Side-chain changes in a minibinder against bacterial ribosomal protein bL21

The target is the bacterial large ribosomal subunit protein bL21: MYAIIETGGKQIKVTEGQEIYVEKIAAEANDSVTFDKVLFVGGDDVKVGAPYVDGASVTAKVEKQGRQKKITVIKFKPKKNYHRKQGHRQPYTKLVVEKINA

The starting design is a 65-residue helical minibinder: SPYDIDMAAILLEIFESVAKKTGSKKKALEEPEIAFKSMEKNLSEEERRKGREELKKLREKAKNQ

The two are predicted to dock like this:
């Protein structure tokens, strides 16, 4: 059984016990977070949201708060002066999915 | 990747699951269309295109040909 949830304007496929990275949520390590925007539940018993599956939720435990690695991007094109450097580190929350309540 | 939603695979999964449970290809078409409508605003254009293509394929399957 898996679910697709919506958080931070993104859609994420989750299974119980999975480690996931989401847009930063204000929470402390070991806090429980509940996602009630469940778009779809897949596997043996399919449930389709319109747009959300009524009464469905996903519970997850906060493992840590962090930031993505700095990314430097160099593009090689016929324009010999073309290159781009990205120094941004996007904040994230690492979670472990505890339960899909469907 | 859990962040790369395979819309075509999801639509097919819904179709097959509903067809198996109900024995109705008509109902099996309705659920994928609902799912695509609810999810499409957060999809890339490539994922929307793949979803539309999969729906076309499923409509052909449902014609019992």

The site combines strand residues of the target, including Tyr2, Ile4, Gln11 to Lys13, Tyr21, Leu39 and Phe40, with loop residues between Gly43 and Pro51. The binder's N-terminal loop lies beside target Gln11 to Lys13, its first helix crosses target Phe40 and Val46, and its second helix meets target Leu39, Val48 and Pro51. All structures and outcomes described here are computed predictions, plausible but untested by experiment. Each mutant is made from, and compared with, the best design so far, called the current lead.

1. The first mutant combines P2R, S17W, S38L and N42H. In the starting binder, Pro2 forms a backbone hydrogen bond with target Lys13, Ser17 and Ser38 rest on target Val46 and Pro51, and Asn42 hydrogen-bonds to target Glu6 while touching Gln11. The mutant ranks far lower. It has no reliable placement on the target; the larger side chains may crowd the interface, but no single change can be blamed.

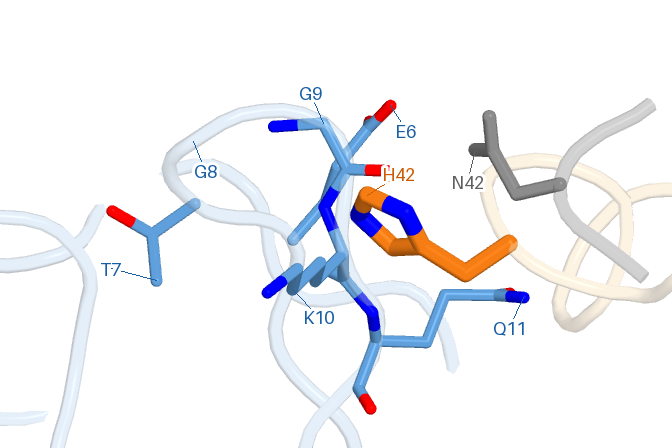
N42H laid onto the earlier pose, with the old side chain in gray, the new one in orange and target residues, including Glu6 and Gln11, in blue. In every panel, a dashed line is a polar contact in that particular model; the text goes by what most predictions agree on, which may be fewer bonds.

2. A35T alters a second-helix alanine that only grazes target Val48. The modelled interaction gets weaker. Threonine makes the same marginal contact, so the contacts do not explain the loss.

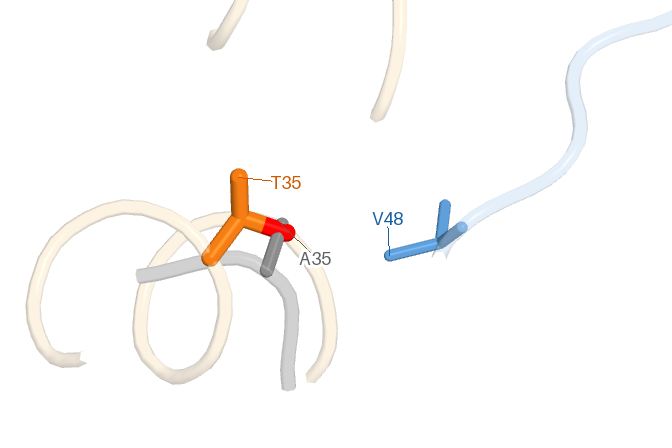
A35T beside target Val48.

3. E13V replaces a first-helix glutamate that hydrogen-bonds to target Tyr2 and the Gly43 backbone and lies against Tyr2 and Val46. This mutant is predicted to bind much more weakly. Its position on the target becomes uncertain, plausibly because the short, nonpolar valine side chain can supply neither hydrogen bond.

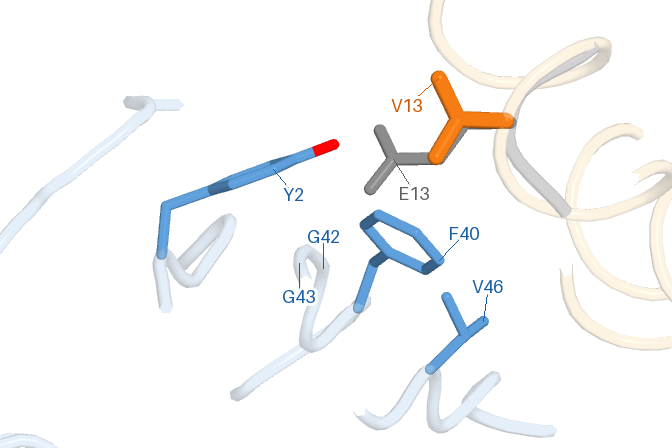
E13V laid onto the earlier pose, near target Tyr2, Gly43 and Val46.

4. I5L, I10T and E13L are made together. Binder Ile5 touches target Ile4 and Gln11, binder Ile10 touches target Ile4 and Phe40, and binder Glu13 bonds to target Tyr2 and Gly43. The combination ranks lower, and no dependable pose emerges. Loss of the glutamate's hydrogen bonds would fit the previous result, although the other changes may contribute.

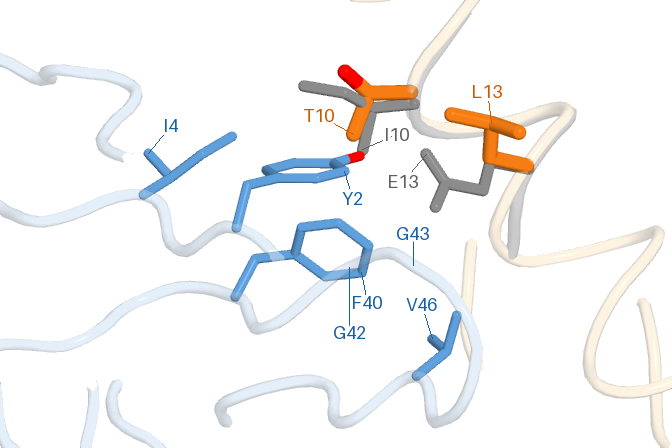
E13L and I10T laid onto the earlier pose, near target Tyr2, Ile4 and Phe40.

5. Y3R, I10K and S17D introduce three charged side chains. Binder Tyr3 lies against target Ile12 and Tyr21 and bonds to the latter's backbone, while binder Ile10 and Ser17 cover target Ile4, Phe40 and Val46. Predicted binding is far weaker. The binder cannot be placed with confidence, perhaps because burying charges against these largely nonpolar residues is costly.

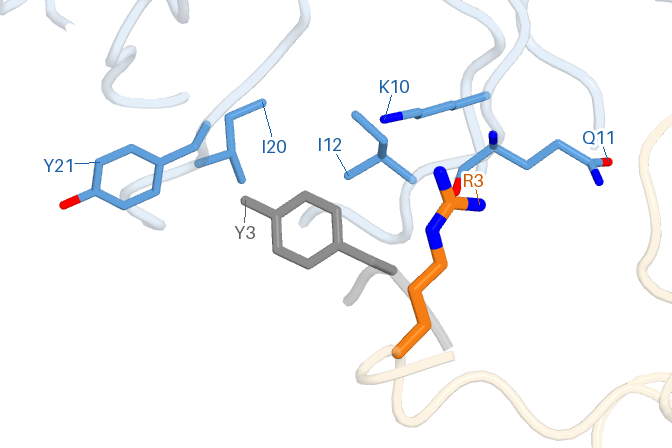
Y3R laid onto the earlier pose, near target Ile12, Ile20 and Tyr21.

6. The next mutant carries I10F, I14Y and S38T. Both binder isoleucines meet target Phe40, with Ile14 also reaching target Val46 and Val48, and binder Ser38 rests on target Pro51. The modelled interaction gets much weaker, leaving no well-defined arrangement. Two aromatic rings a helical turn apart may be too bulky here, though their effect is not isolated.

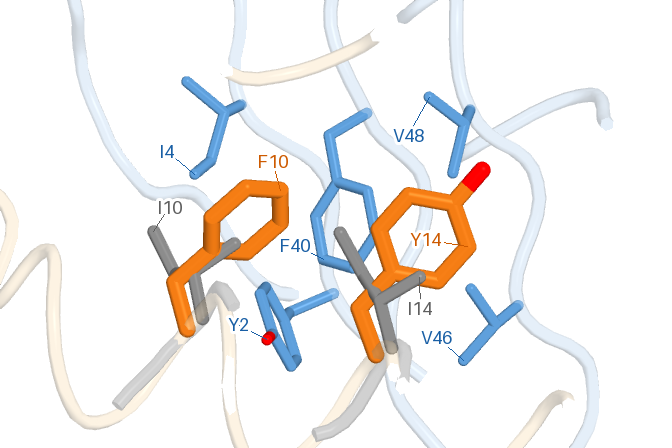
I14Y and I10F laid onto the earlier pose, near target Phe40, Val46 and Val48.

7. A35M returns to the binder alanine that just brushes target Val48. The mutant is predicted to bind much more tightly and becomes the current lead. Methionine reaches target Leu39 and Gly49, suggesting that a longer hydrophobic side chain fills space that alanine and threonine leave empty. The pose also shifts: binder Tyr3 and Ile5 gain backbone hydrogen bonds with target Lys13 and Gln11, while binder Ile10 leaves target Phe40 and binder Glu13 loses its bond to target Gly43.

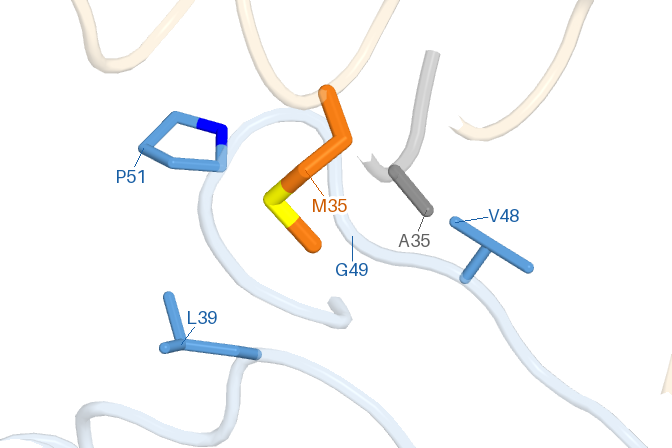
A35M among target Leu39, Val48, Gly49 and Pro51.

8. E31D shortens a second-helix glutamate that lies against target Val48. It ranks far below the current lead. Aspartate still touches that valine, but the binder shifts, recovering some starting contacts and losing the backbone bonds of its Tyr3 and Ile5. That loss may matter, although the local contact does not explain why the binder moves.

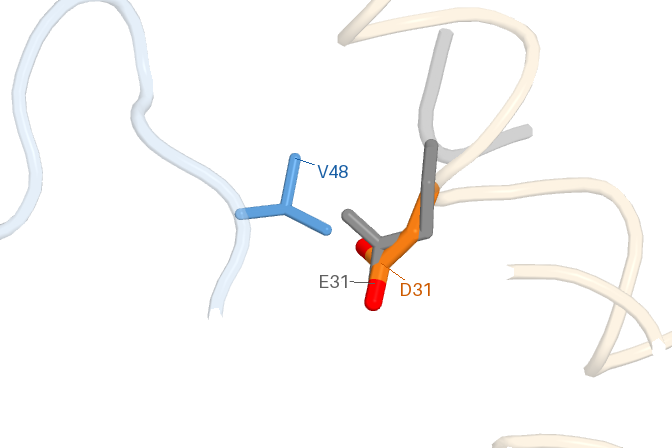
E31D beside target Val48.

9. Y3Q, I5V and T22S are combined. Binder Tyr3 touches target Ile12 and Ile20, binder Ile5 touches target Ile4, Gln11 and Ile12, and both make backbone bonds; binder Thr22 has no lasting contact. Weaker binding is predicted. The glutamine retains the backbone bond to target Lys13 and adds a bond to the Tyr21 backbone. The valine packs as before but loses the backbone bond to target Gln11, and binder Glu13 loses a salt bridge to target Lys13. Either loss could contribute.

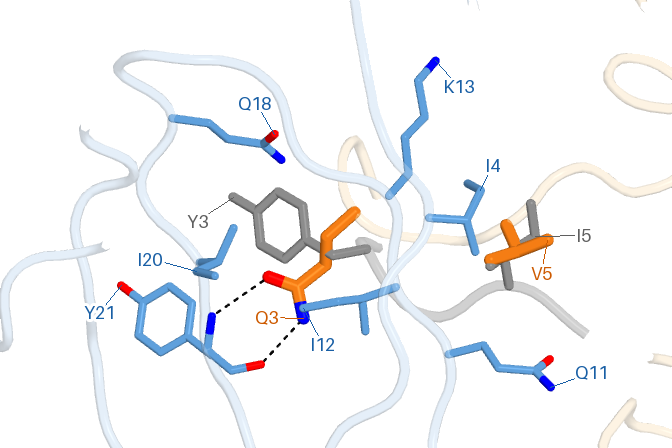
Y3Q and I5V with target Ile4, Gln11, Ile12, Lys13 and Tyr21.

10. Y3Q now appears with A9E and K56R. Of the old binder residues, only Tyr3 steadily engages the target, at Ile12, Lys13 and Ile20. This mutant ranks higher, and all three changes are carried forward. Binder Gln3 preserves those contacts, and also packs against target Tyr21 and hydrogen-bonds to its backbone. Binder Glu9 and Arg56 make no persistent contact, so glutamine is the likeliest contributor, though it is never tested alone. By inference, the previous mutant may have suffered from I5V.

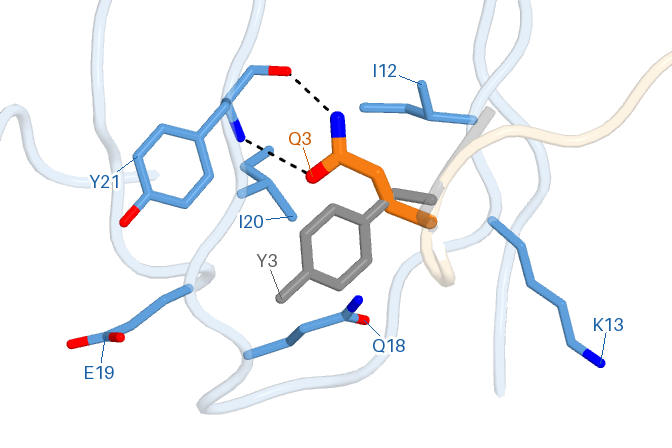
Y3Q with target Ile12, Lys13, Ile20 and Tyr21.

11. I10K, E13L, I14L and K21R all fall in the first helix. The two isoleucines cover target Ile4, Gln11, Phe40 and Val48, the glutamate engages target Tyr2, Lys13 and Phe40, and the lysine bonds to the target Asp44 backbone and touches Val46. The modelled interaction weakens sharply, and no trustworthy pose remains. I10K and E13L also occur in earlier, lower-ranked mutants, so a buried charge and lost polar bonds are both plausible causes.

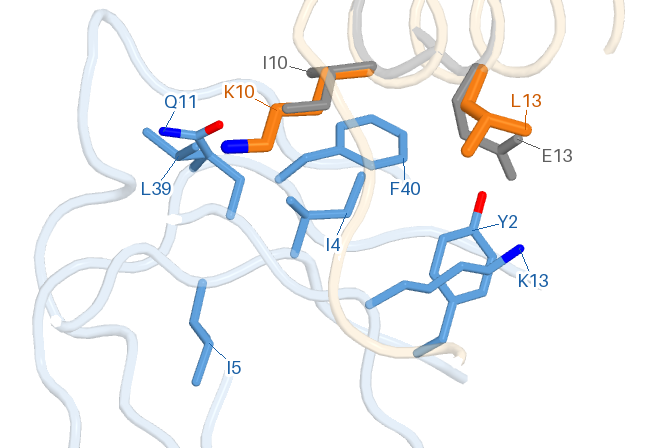
E13L and I10K laid onto the earlier pose, near target Tyr2, Ile4, Lys13 and Phe40.

12. Q3V, I10N and K21I replace the glutamine bonded to target Lys13 and Tyr21, the isoleucine on target Ile4 and Gln11, and the lysine beside target Asp44 and Val46. The result ranks much lower. Its contacts cannot be assigned reliably, but exchanging polar and nonpolar character at all three positions probably costs both hydrogen bonding and packing.

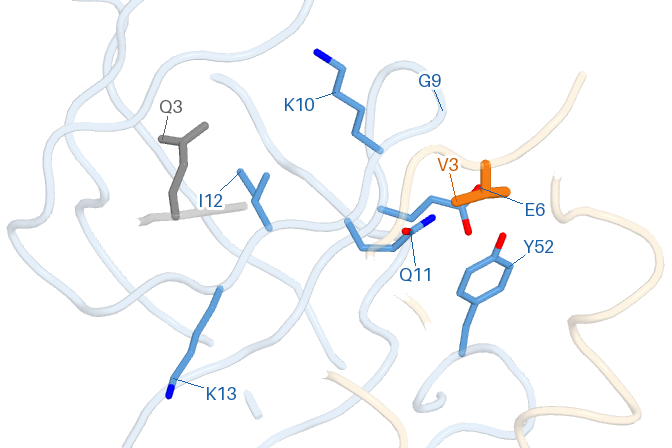
Q3V laid onto the earlier pose, near target Gln11, Ile12 and Lys13.

13. E13F, I34M and M39G span two helices. Binder Glu13 bonds to target Tyr2 and Lys13, binder Ile34 scarcely reaches target Ala50, and binder Met39 lies on target Leu39 and Pro51. The mutant is predicted to bind more weakly. The new methionine settles against target Ala50, but phenylalanine merely leans on target Lys13 and glycine hardly meets Pro51. Binder Met35 and Ser38 also lose packing, so the losses seem to outweigh the local gain.

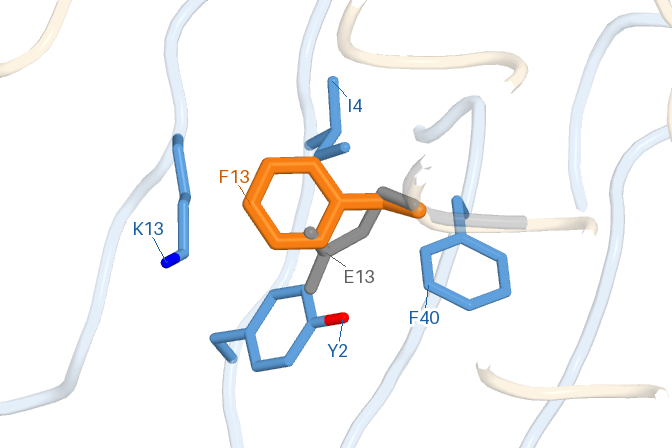
E13F with target Tyr2, Ile4, Lys13 and Phe40.

14. E13K reverses the charge of the glutamate that hydrogen-bonds to target Tyr2, touches Phe40 and pairs with Lys13. The modelled interaction becomes far weaker. The new lysine only skims target Tyr2, the pose shifts, and binder Ile5 loses its backbone bond to target Gln11. Repulsion from target Lys13 may compound the loss of the glutamate's bonds.

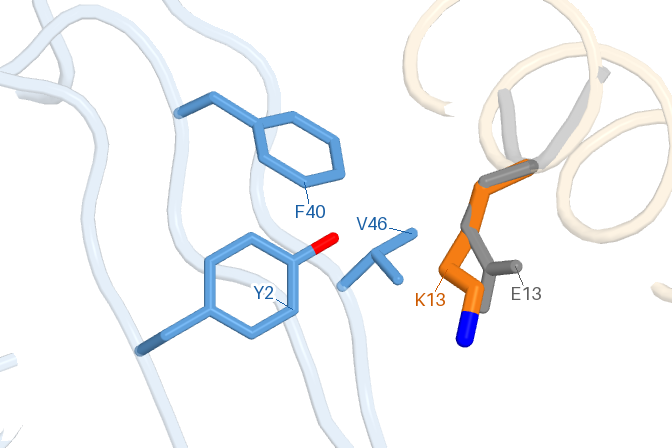
E13K near target Tyr2, Phe40 and Val46, with the old binder laid onto the new pose.

15. D4E, I10T, S17F and M35L are made together. In that order, the old residues graze target Gln11 and Ile12, touch Ile4 and Gln11, rest on Phe40 and Val46, and meet Leu39 and Gly49. Tighter binding is predicted, and this mutant becomes the current lead. In a shifted pose, binder Leu35 contacts target Leu39, Phe40 and Val48, binder Phe17 covers target Asp45 and Val46, and binder Thr10 meets target Phe40; binder Glu4 stays peripheral. Binder Glu13 trades its salt bridge for the bond to the target Gly43 backbone, and binder Ile5 loses its backbone bond. Better hydrophobic packing may explain the gain, but the credit cannot be divided among the changes.

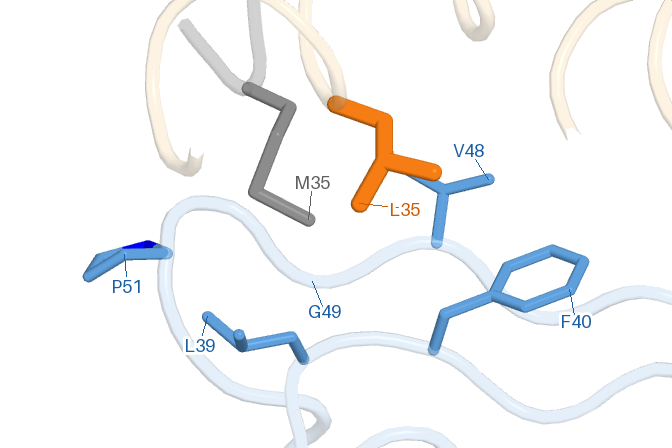
M35L among target Leu39, Phe40, Val48 and Gly49.

16. E13Q puts an amide in place of the carboxylate that bonds to target Tyr2 and the Gly43 backbone. The mutant ranks far lower. Glutamine keeps the hydrogen bond to target Tyr2 but loses the packing against it and the bond to Gly43. Because the two side chains are similar in size, the charged group, a stronger hydrogen-bond acceptor, probably makes the difference.

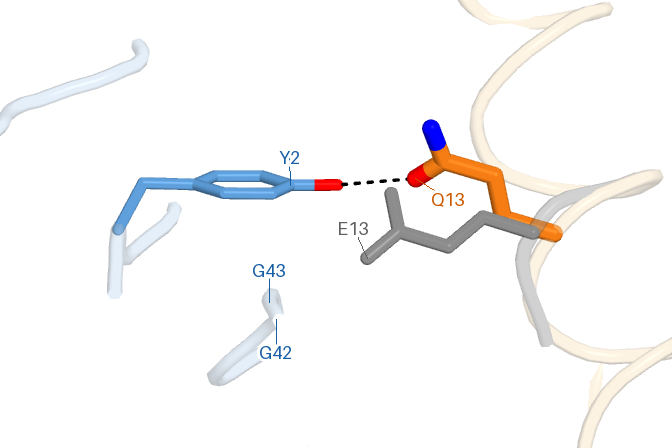
E13Q with target Tyr2, Gly42 and Gly43.

The best design overall is mutant 15, which ranks far above the start and has a confidently predicted interface. It carries Y3Q, D4E, A9E, I10T, S17F, A35L and K56R, giving the sequence: SPQEIDMAETLLEIFEFVAKKTGSKKKALEEPEILFKSMEKNLSEEERRKGREELRKLREKAKNQ

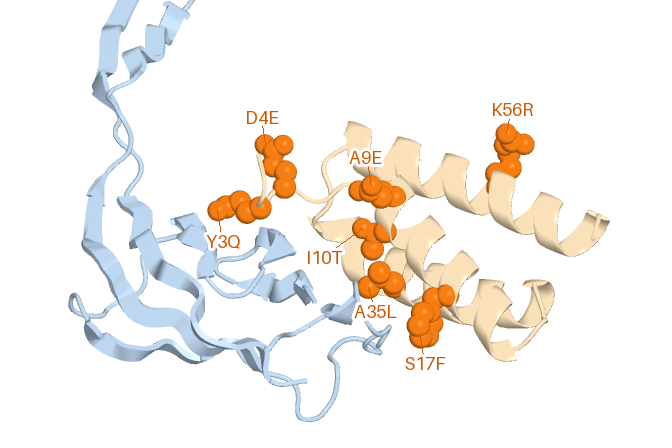
The whole final complex, with the target in pale blue, the binder in pale orange and side chains that differ from the start as orange spheres.

Against this target, the predictions favor hydrophobic coverage of target Leu39, Phe40, Val46 and Val48, flanked by specific hydrogen bonds. The clearest preferences in the binder are a sizeable nonpolar side chain at position 35, methionine or leucine, and glutamate at position 13, facing target Tyr2. Evidence from combined changes also supports Gln3 for bonding to the target backbone, isoleucine at positions 5 and 14, Phe17 over the target loop, and Met39 for packing. Binder position 10 accommodates isoleucine or, in the final setting, threonine.

The predictions disfavor every tested replacement of binder Glu13, even glutamine, as well as aspartate at position 31 and threonine at position 35. Lysine, asparagine or phenylalanine at position 10 and glycine at position 39 also look best avoided, with less certainty because each appears only alongside other changes.